# Reshaping a minibinder for an Achromobacter SUKH protein

A tryptophan on a strand of the target marked the binding site, which also took in a helix bearing leucine and isoleucine and several loops. The target was a SUKH superfamily protein from Achromobacter, and the binder was a helical miniprotein of 74 residues. Every structure and outcome here came from prediction, and none was measured.

Target sequence: MTSQAQRFLDHLSAHGWTVLRTTPTATPAIAPFEAYGYGAFLATFTELHNADQTRWFLSAADHDGTANSACPWHTLRDISLEAALDDAGRQAVLDFWQQHTPIYMSVAGDYEFLAMERDSGRIVHGIEPEFEDIRVVSPNLGALFEDMIAGRATAAFLA

Starting binder: MTEEERKERLKEIFWLLLKAARMAGDDPEAAELFEELFMAADDDIDEDDLFEALEELAEKAQELVEEIERERAR

The two are predicted to dock like this:
């Protein structure tokens, strides 16, 4: 993952993204998702966003709440809970965020996220405000990076 | 406005505040807007009062986004 992540960061840098790299001395613990290479990825950067900051990959600091970041990961869940119409809707929100962690967010056009699934490491895409158009877009983080580098469908998230 | 439409608007307001905070970076006004959002989400208040508070936050966030866009255009 680390060398694959560096190739991905090189690609983003070549395409105008702001990439602030961290020389890894420790991998951030983000259980259970670090087992899918996410911990190794988070150890490679402190900032990873497009030029106008409207598309970004969440940093280790975003996940532990120490960044000057607009989105502590709980905030997305909390507003979805508030927006739910009934108990079944609230349970669906709880179930979803118990099974996923966000890895990427965009406010450049549609309000969108990519998230990693707890039990598989699959990458899913969601579009707000509905939350209903969740779909798998990659079997894992490494495949996502290779597809994005190759300019396949998921490269649209890098625009 | 239906209950569904109101609930969808709450999520839109959240995303607008997120956009404002991303564009503003360390701006104290953006930090205040997010603090107000968290306080409103935590309060045990009537849904109509919550919606009014969030619409005021959305207006402030929209103004902040527009101000930043004007400054970046200079």
């Amino acid at each position: 993952m680390t060398s694959q992540a560096q190739r991905f960061l090189d690609h983003l840098s070549a395409h105008g993204w702001t990439v602030l790299r961290t020389t890894p001395t420790a991998t951030p613990a983000i259980a259970p998702f670090e087992a899918y290479g996410y911990g190794a990825f988070l150890a490679t950067f402190t900032e990873l966003h497009n030029a106008d900051q409207t598309r970004w990959f969440l940093s280790a600091a975003d996940h532990d709440g120490t960044a000057n970041s607009a989105c502590p990961w709980h905030t997305l869940r909390d507003i979805s809970l508030e927006a739910a119409l009934d108990d079944a809707g609230r349970q669906a929100v709880l179930d979803f965020w118990q099974q996923h962690t966000p890895i990427y967010m965009s406010v450049a056009g549609d309000y969108e996220f990519l998230a990693m699934e707890r039990d598989s490491g699959r990458i899913v895409h969601g579009i707000e405000p509905e939350f209903e158009d969740i779909r798998v877009v990659s079997p894992n983080l490494g495949a996502l990076f290779e597809d994005m580098i190759a300019g396949r469908a998921t490269a649209a998230f890098l625009a | 406005m239906t209950e569904e439409e109101r609930k969808e608007r709450l999520k839109e307001i959240f995303w607008l505040l997120l956009k404002a905070a991303r564009m503003a970076g360390d701006d104290p006004e953006a930090a205040e807007l997010f603090e107000e959002l968290f306080m409103a989400a935590d309060d045990d208040i009537d849904e109509d009062d919550l919606f009014e508070a969030l619409e005021e936050l959305a207006e402030k966030a929209q103004e902040l986004v527009e101000e930043i866009e004007r400054e970046r255009a200079r």

Initially, binder helix 1 made most of the contacts, running from target Leu85 to Trp56, with support from helix 2. Each round altered the working design, the best so far, and was compared with it.

## Round 1: Ala41→Leu

Ala41→Leu, in helix 2, ranked higher and was carried forward. Alanine had grazed target Glu82, whereas leucine reached lightly to Ile79. The longer nonpolar side chain may have helped cover the target helix, although the contact was slim.

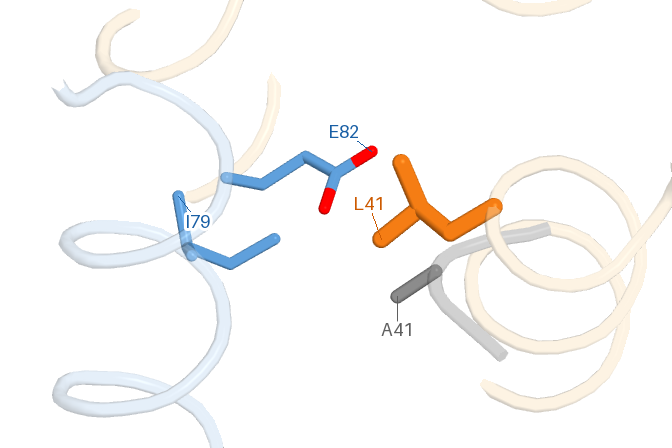
Ala41→Leu beside target Ile79 and Glu82, with the old side chain gray, the new one orange and target residues blue. In every panel, a dashed line is a polar contact in that particular model; the discussion ignores those that don't recur across predictions.

## Round 2: Trp15→Tyr, Leu41→Ala, Ala61→Val

Together, Trp15→Tyr, Leu41→Ala and Ala61→Val ranked far lower and were discarded. The binder could no longer be placed reliably. Its Trp15, in helix 1, had lain against target Leu76, Met105, Val107 and Tyr111, a patch that tyrosine might fill less well. However, Leu41 was removed too, and the change in helix 3 could not be excluded as a cause.

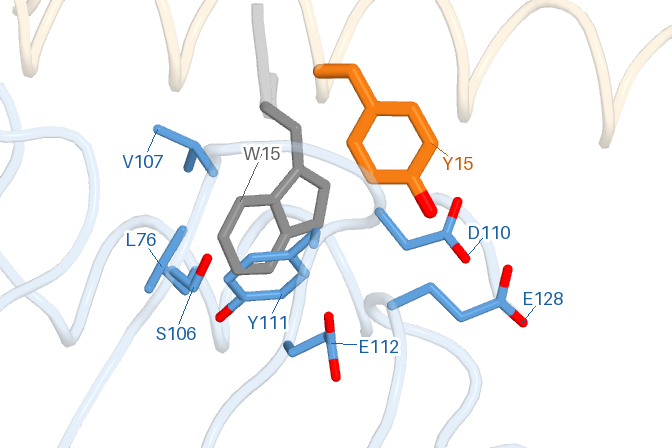
Trp15→Tyr among target Leu76, Val107, Tyr111 and Glu128.

## Round 3: Lys11→Leu

With Lys11→Leu in helix 1, the design was expected to be a stronger binder, and it became the working design. Lysine had rested on target Ala83; leucine kept that contact and added Ile79 and Pro129. These nonpolar neighbors probably suited a hydrocarbon better than a charged amine.

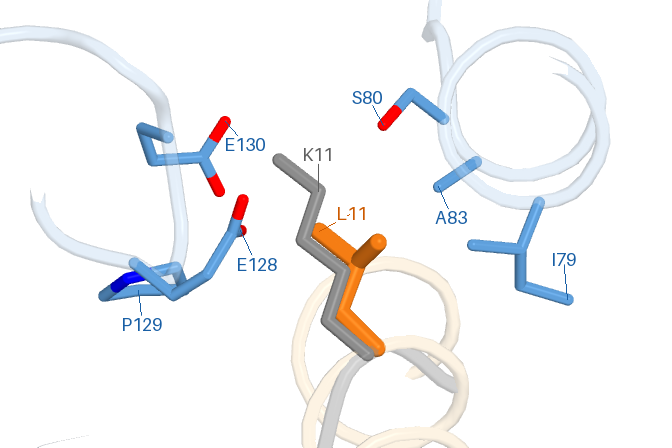
Lys11→Leu near target Ile79, Ala83 and Pro129.

## Round 4: Leu11→Trp, Leu16→Met, Leu41→His

The combination of Leu11→Trp, Leu16→Met and Leu41→His ranked far lower and was dropped. Trp11 added target Leu76 and Ser80, His41 hydrogen-bonded to Glu82, and position 16 lost its faint touch on Tyr111. Meanwhile binder Lys7, Leu10 and Trp15 each lost a contact, suggesting that added bulk had shifted helix 1.

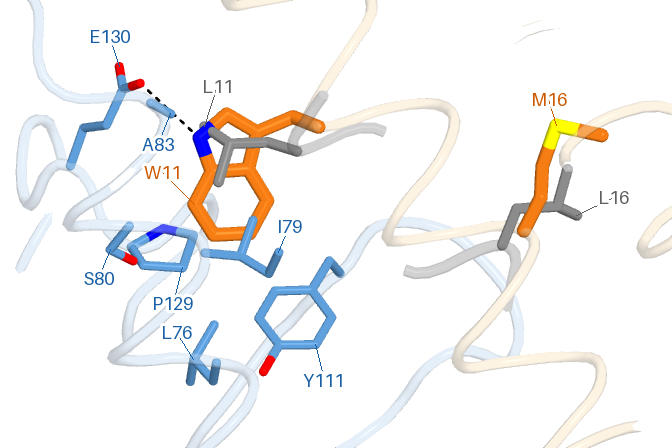
Leu11→Trp and Leu16→Met with target Leu76, Ile79, Ala83 and Tyr111.

## Round 5: Leu10→Tyr, Arg22→Lys, Asp26→Glu

A much weaker binder was expected from Leu10→Tyr, Arg22→Lys and Asp26→Glu, and none was kept. No dependable complex emerged. Binder Leu10 had covered target Ile79 and Glu82, Arg22 had engaged Gln53 and Trp56, and loop residue Asp26 had skimmed Asn68. Either helix 1 change could plausibly have disturbed the fit.

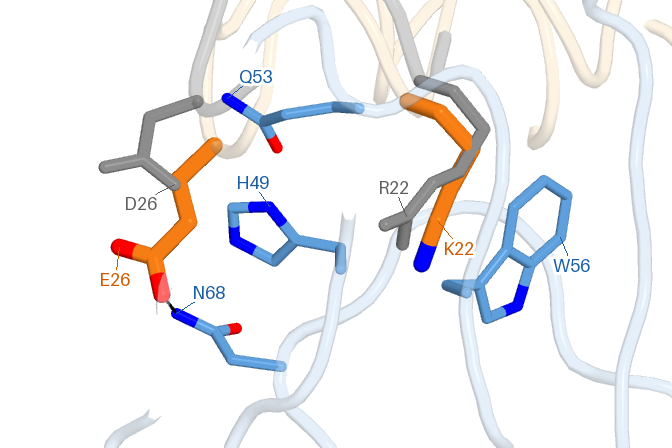
Arg22→Lys and Asp26→Glu near target Gln53, Trp56 and Asn68.

## Round 6: Glu8→Ile, Leu11→Ile, Lys19→Leu

Glu8→Ile, Leu11→Ile and Lys19→Leu, all in helix 1, ranked lower, so the working design stood. Ile8 removed a negative charge near target Glu130, and Leu19 still met Val107. Ile11, however, gave up target Ile79 and Pro129 for Glu128. Its branching near the backbone may have fitted poorly, though this was not tested alone.

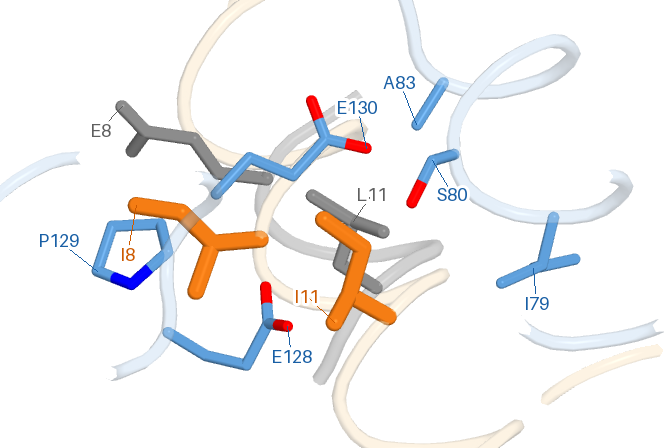
Leu11→Ile and Glu8→Ile beside target Ile79, Ala83, Pro129 and Glu130.

## Round 7: Glu3→Asp

Glu3→Asp left the ranking about level and was not adopted. Both acids, near the start of helix 1, only brushed target Leu85. Binder Lys7 lost its hydrogen bond to the backbone of target Glu82, apparently at little cost.

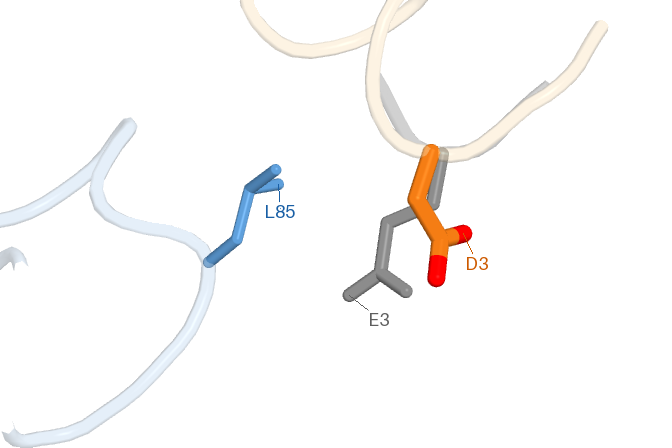
Glu3→Asp next to target Leu85.

## Round 8: Glu8→Tyr, Leu11→Phe, Phe38→Tyr

The design carrying Glu8→Tyr, Leu11→Phe and Phe38→Tyr ranked lower and was set aside. Tyr8 settled against target Pro129, and Tyr38 in helix 2 added a hydrogen bond to Thr75. Phe11 traded Pro129 for Ser80 and Glu128, while binder Glu4 and Lys7 lost contacts. The new rings may have displaced the start of helix 1.

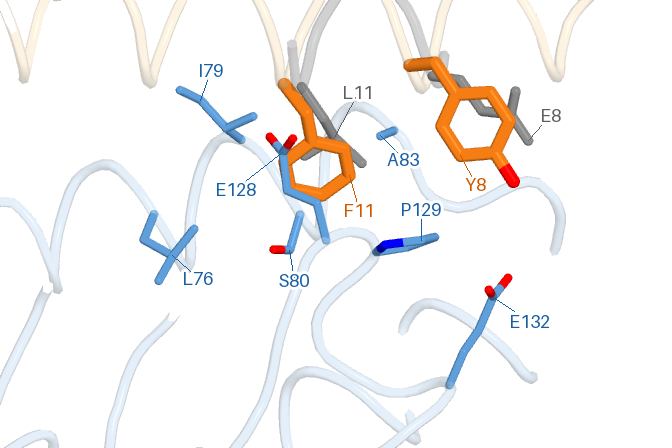
Leu11→Phe and Glu8→Tyr with target Ile79, Ser80, Glu128 and Pro129.

## Round 9: Phe14→Asn, Lys19→Ser, Arg22→Tyr

After Phe14→Asn, Lys19→Ser and Arg22→Tyr, the design ranked far lower and was rejected. Its position on the target became uncertain. Binder Phe14 had spanned target Cys71, Thr75, Leu76 and Ile79, a largely nonpolar surface ill suited to a small amide. The side chains meeting target Val107, Gln53 and Trp56 changed too, so the cause remained unresolved.

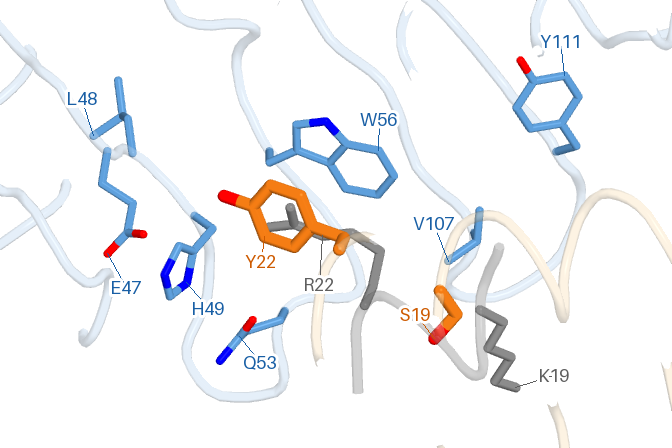
Arg22→Tyr and Lys19→Ser near target Gln53, Trp56 and Val107.

## Round 10: Glu4→Leu

Predicted binding was essentially unchanged by Glu4→Leu, and glutamate stayed. It had leaned on target Leu85, which leucine only grazed. A nonpolar side chain at this end of helix 1 seemed to offer no advantage.

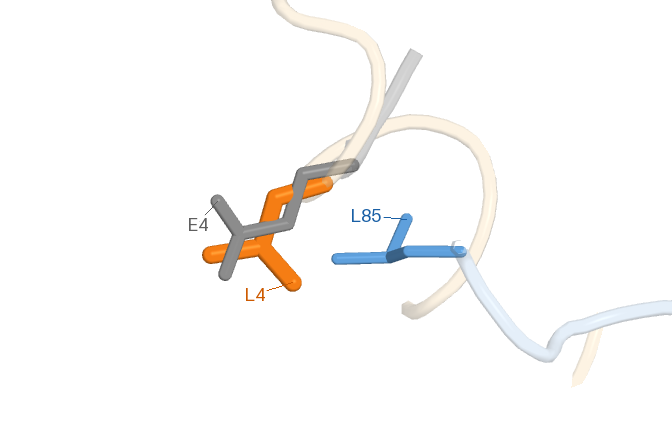
Glu4→Leu beside target Leu85.

## Round 11: Lys7→Trp, Phe14→Leu, Gly25→His

Lys7→Trp, Phe14→Leu and Gly25→His were expected to give a much weaker binder and went no further. The prediction settled on no trustworthy arrangement. Lys7 had met target Glu82, Ala83 and Leu85, and Gly25 had lightly touched Gln53. Crowding at position 7, loss of the Phe14 ring or loss of a flexible loop glycine could each have contributed.

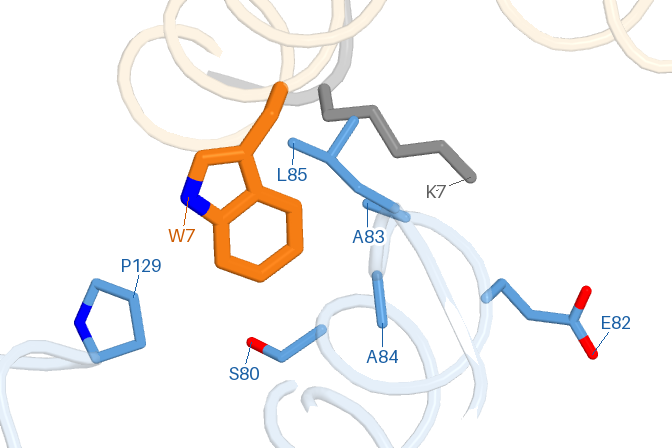
Lys7→Trp among target Glu82, Ala83 and Leu85.

## Round 12: Leu10→Ala

Leu10→Ala ranked far lower, so leucine remained. It had lain against target Ile79 and Glu82, whereas alanine made no lasting contact. This single change suggested that helix 1 needed a side chain long enough to cover the target helix here.

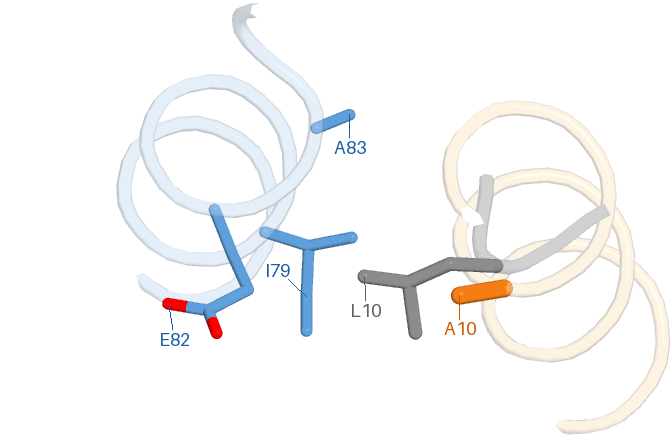
Leu10→Ala facing target Ile79, Glu82 and Ala83.

## Round 13: Leu41→Ala

The reversion Leu41→Ala ranked lower and was not kept. Alanine sat against target Glu82 but lost leucine's light touch on Ile79, and binder Leu10 parted from Glu82. In agreement with round 1, reach toward Ile79 appeared useful.

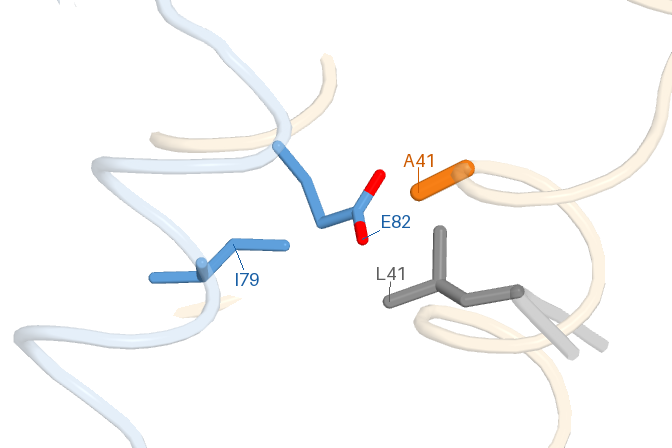
Leu41→Ala beside target Ile79 and Glu82.

## Round 14: Leu11→Phe

On its own, Leu11→Phe was expected to make a weaker binder, and leucine was retained. The ring kept target Ile79, Ala83 and Pro129 and added Ser80. Binder Glu4 left target Leu85, and Lys7 exchanged its bond to Glu82 for a salt bridge with Glu130. As in rounds 4 and 8, an aromatic side chain may have been too bulky here.

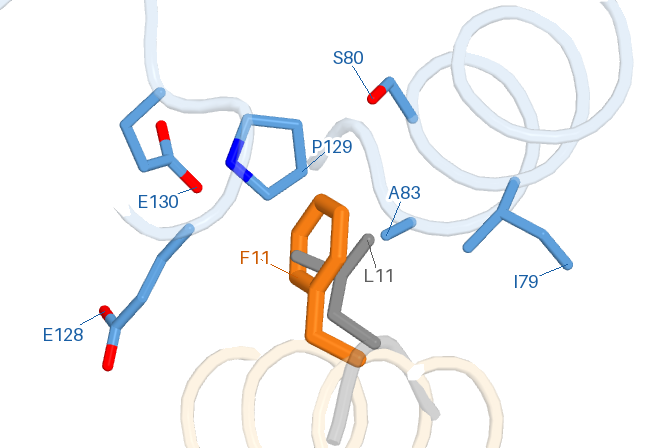
Leu11→Phe with target Ile79, Ser80, Ala83 and Pro129.

## Round 15: Ala21→Leu, Leu37→Phe, Lys60→Glu

Together, Ala21→Leu, Leu37→Phe and Lys60→Glu ranked higher, and all entered the working design. Leu21 in helix 1 turned a glancing contact with target Ala70 into a firm one, and Phe37 in helix 2 newly reached Ile79. Glu60 in helix 3 had no stable contact, and binder Phe14 lost target Cys71. Wider nonpolar coverage was a plausible cause, but no change was isolated.

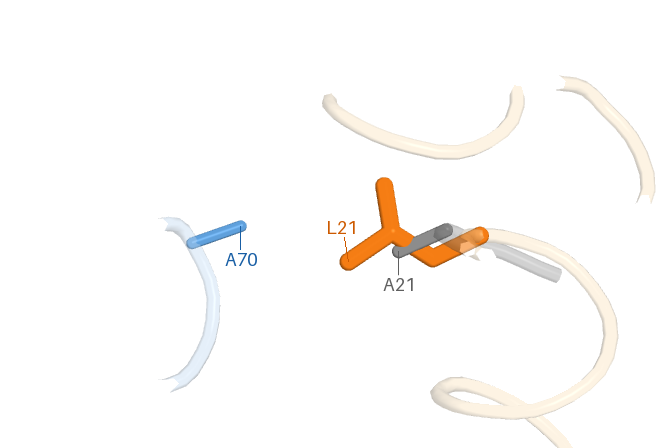
Ala21→Leu next to target Ala70.

## Round 16: Leu18→Gln

With Leu18→Gln in helix 1, the design ranked far lower and was abandoned. Leucine had nestled among target Trp56, Cys71 and Val107. Glutamine lost Trp56 and hydrogen-bonded to Tyr111, which probably failed to repay the cost of putting an amide in a nonpolar pocket.

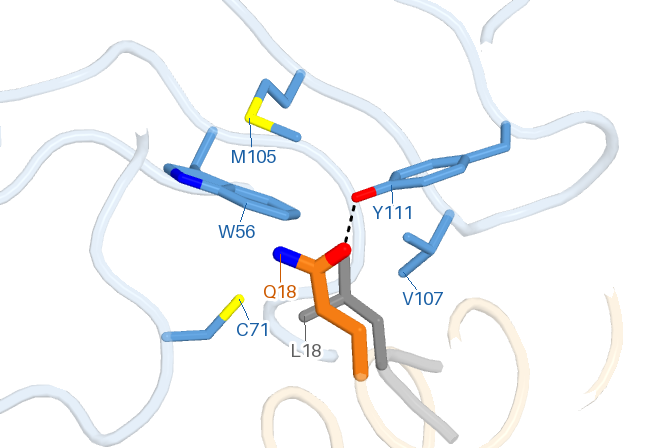
Leu18→Gln among target Trp56, Cys71, Val107 and Tyr111.

## Round 17: Glu4→Ser, Lys7→Arg, Arg22→Ala

A weaker binder was expected from Glu4→Ser, Lys7→Arg and Arg22→Ala, leaving the working design intact. Arg7 gained a hydrogen bond to the backbone of target Ala83 and a salt bridge with Glu130. Ser4 scarcely reached Leu85, however, and Ala22 kept Trp56 but lost Gln53, including the backbone hydrogen bond. Those losses may have outweighed the gains.

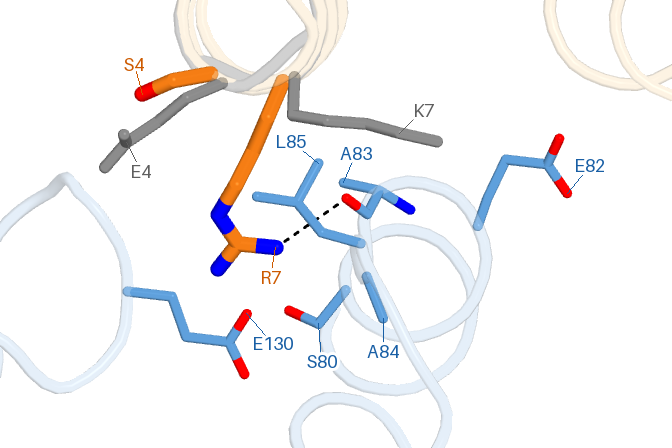
Lys7→Arg and Glu4→Ser near target Ala83, Leu85 and Glu130.

## Round 18: Trp15→Met

Trp15→Met ranked lower, and tryptophan stayed. Its ring had spanned target Leu76, Met105, Val107, Tyr111 and Glu128, of which methionine retained only Tyr111. The patch seemed to need breadth as well as nonpolar character.

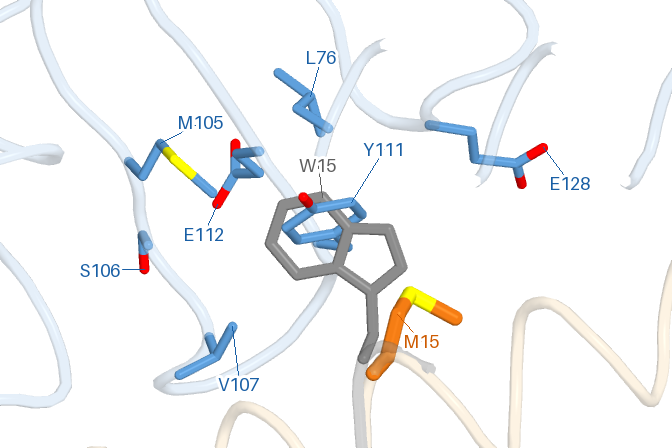
Trp15→Met with target Leu76, Met105, Val107 and Tyr111.

## The final design and what the target favored

The best design came from round 15 and ranked far higher than the start. It carried Lys11→Leu, Ala21→Leu, Leu37→Phe, Ala41→Leu and Lys60→Glu. Its confidently predicted interface also included binder Met23 against target Thr54, and a salt bridge from binder Arg72 to target Asp52.

Final binder: MTEEERKERLLEIFWLLLKALRMAGDDPEAAELFEEFFMALDDDIDEDDLFEALEELAEEAQELVEEIERERAR

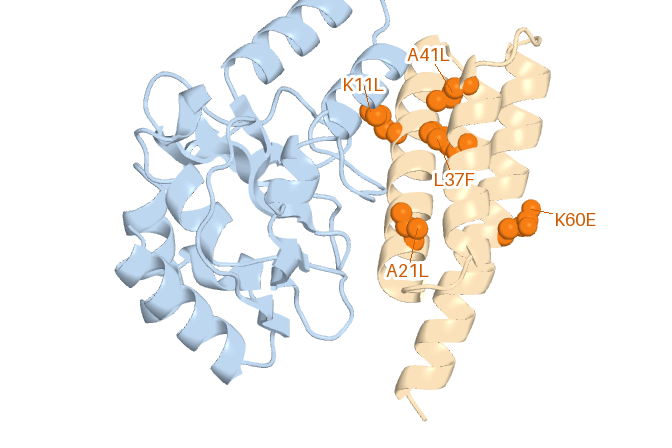
The final complex, with the target pale blue, the binder pale orange and side chains differing from the start as orange spheres.

The predictions favored a nonpolar face on binder helix 1: Leu10 and Leu11 against the target helix around Ile79 and Ala83, the broad Trp15 ring across Leu76, Met105 and Val107, and Leu18 beside Trp56. Leu41 helped from helix 2. The favored binder also had Phe14 and Phe37 on target Ile79, Leu21 on Ala70, and Arg22 bonded to the Gln53 backbone, although these positions were changed only in combinations.

The predictions disfavored shortening binder positions 10, 15 or 41, placing a polar amide at 18, and putting lysine or an aromatic ring at 11. Positions 3 and 4 tolerated the single changes tried. Overall, well-fitted nonpolar side chains were favored over extra hydrogen bonds or salt bridges gained at the expense of existing contacts.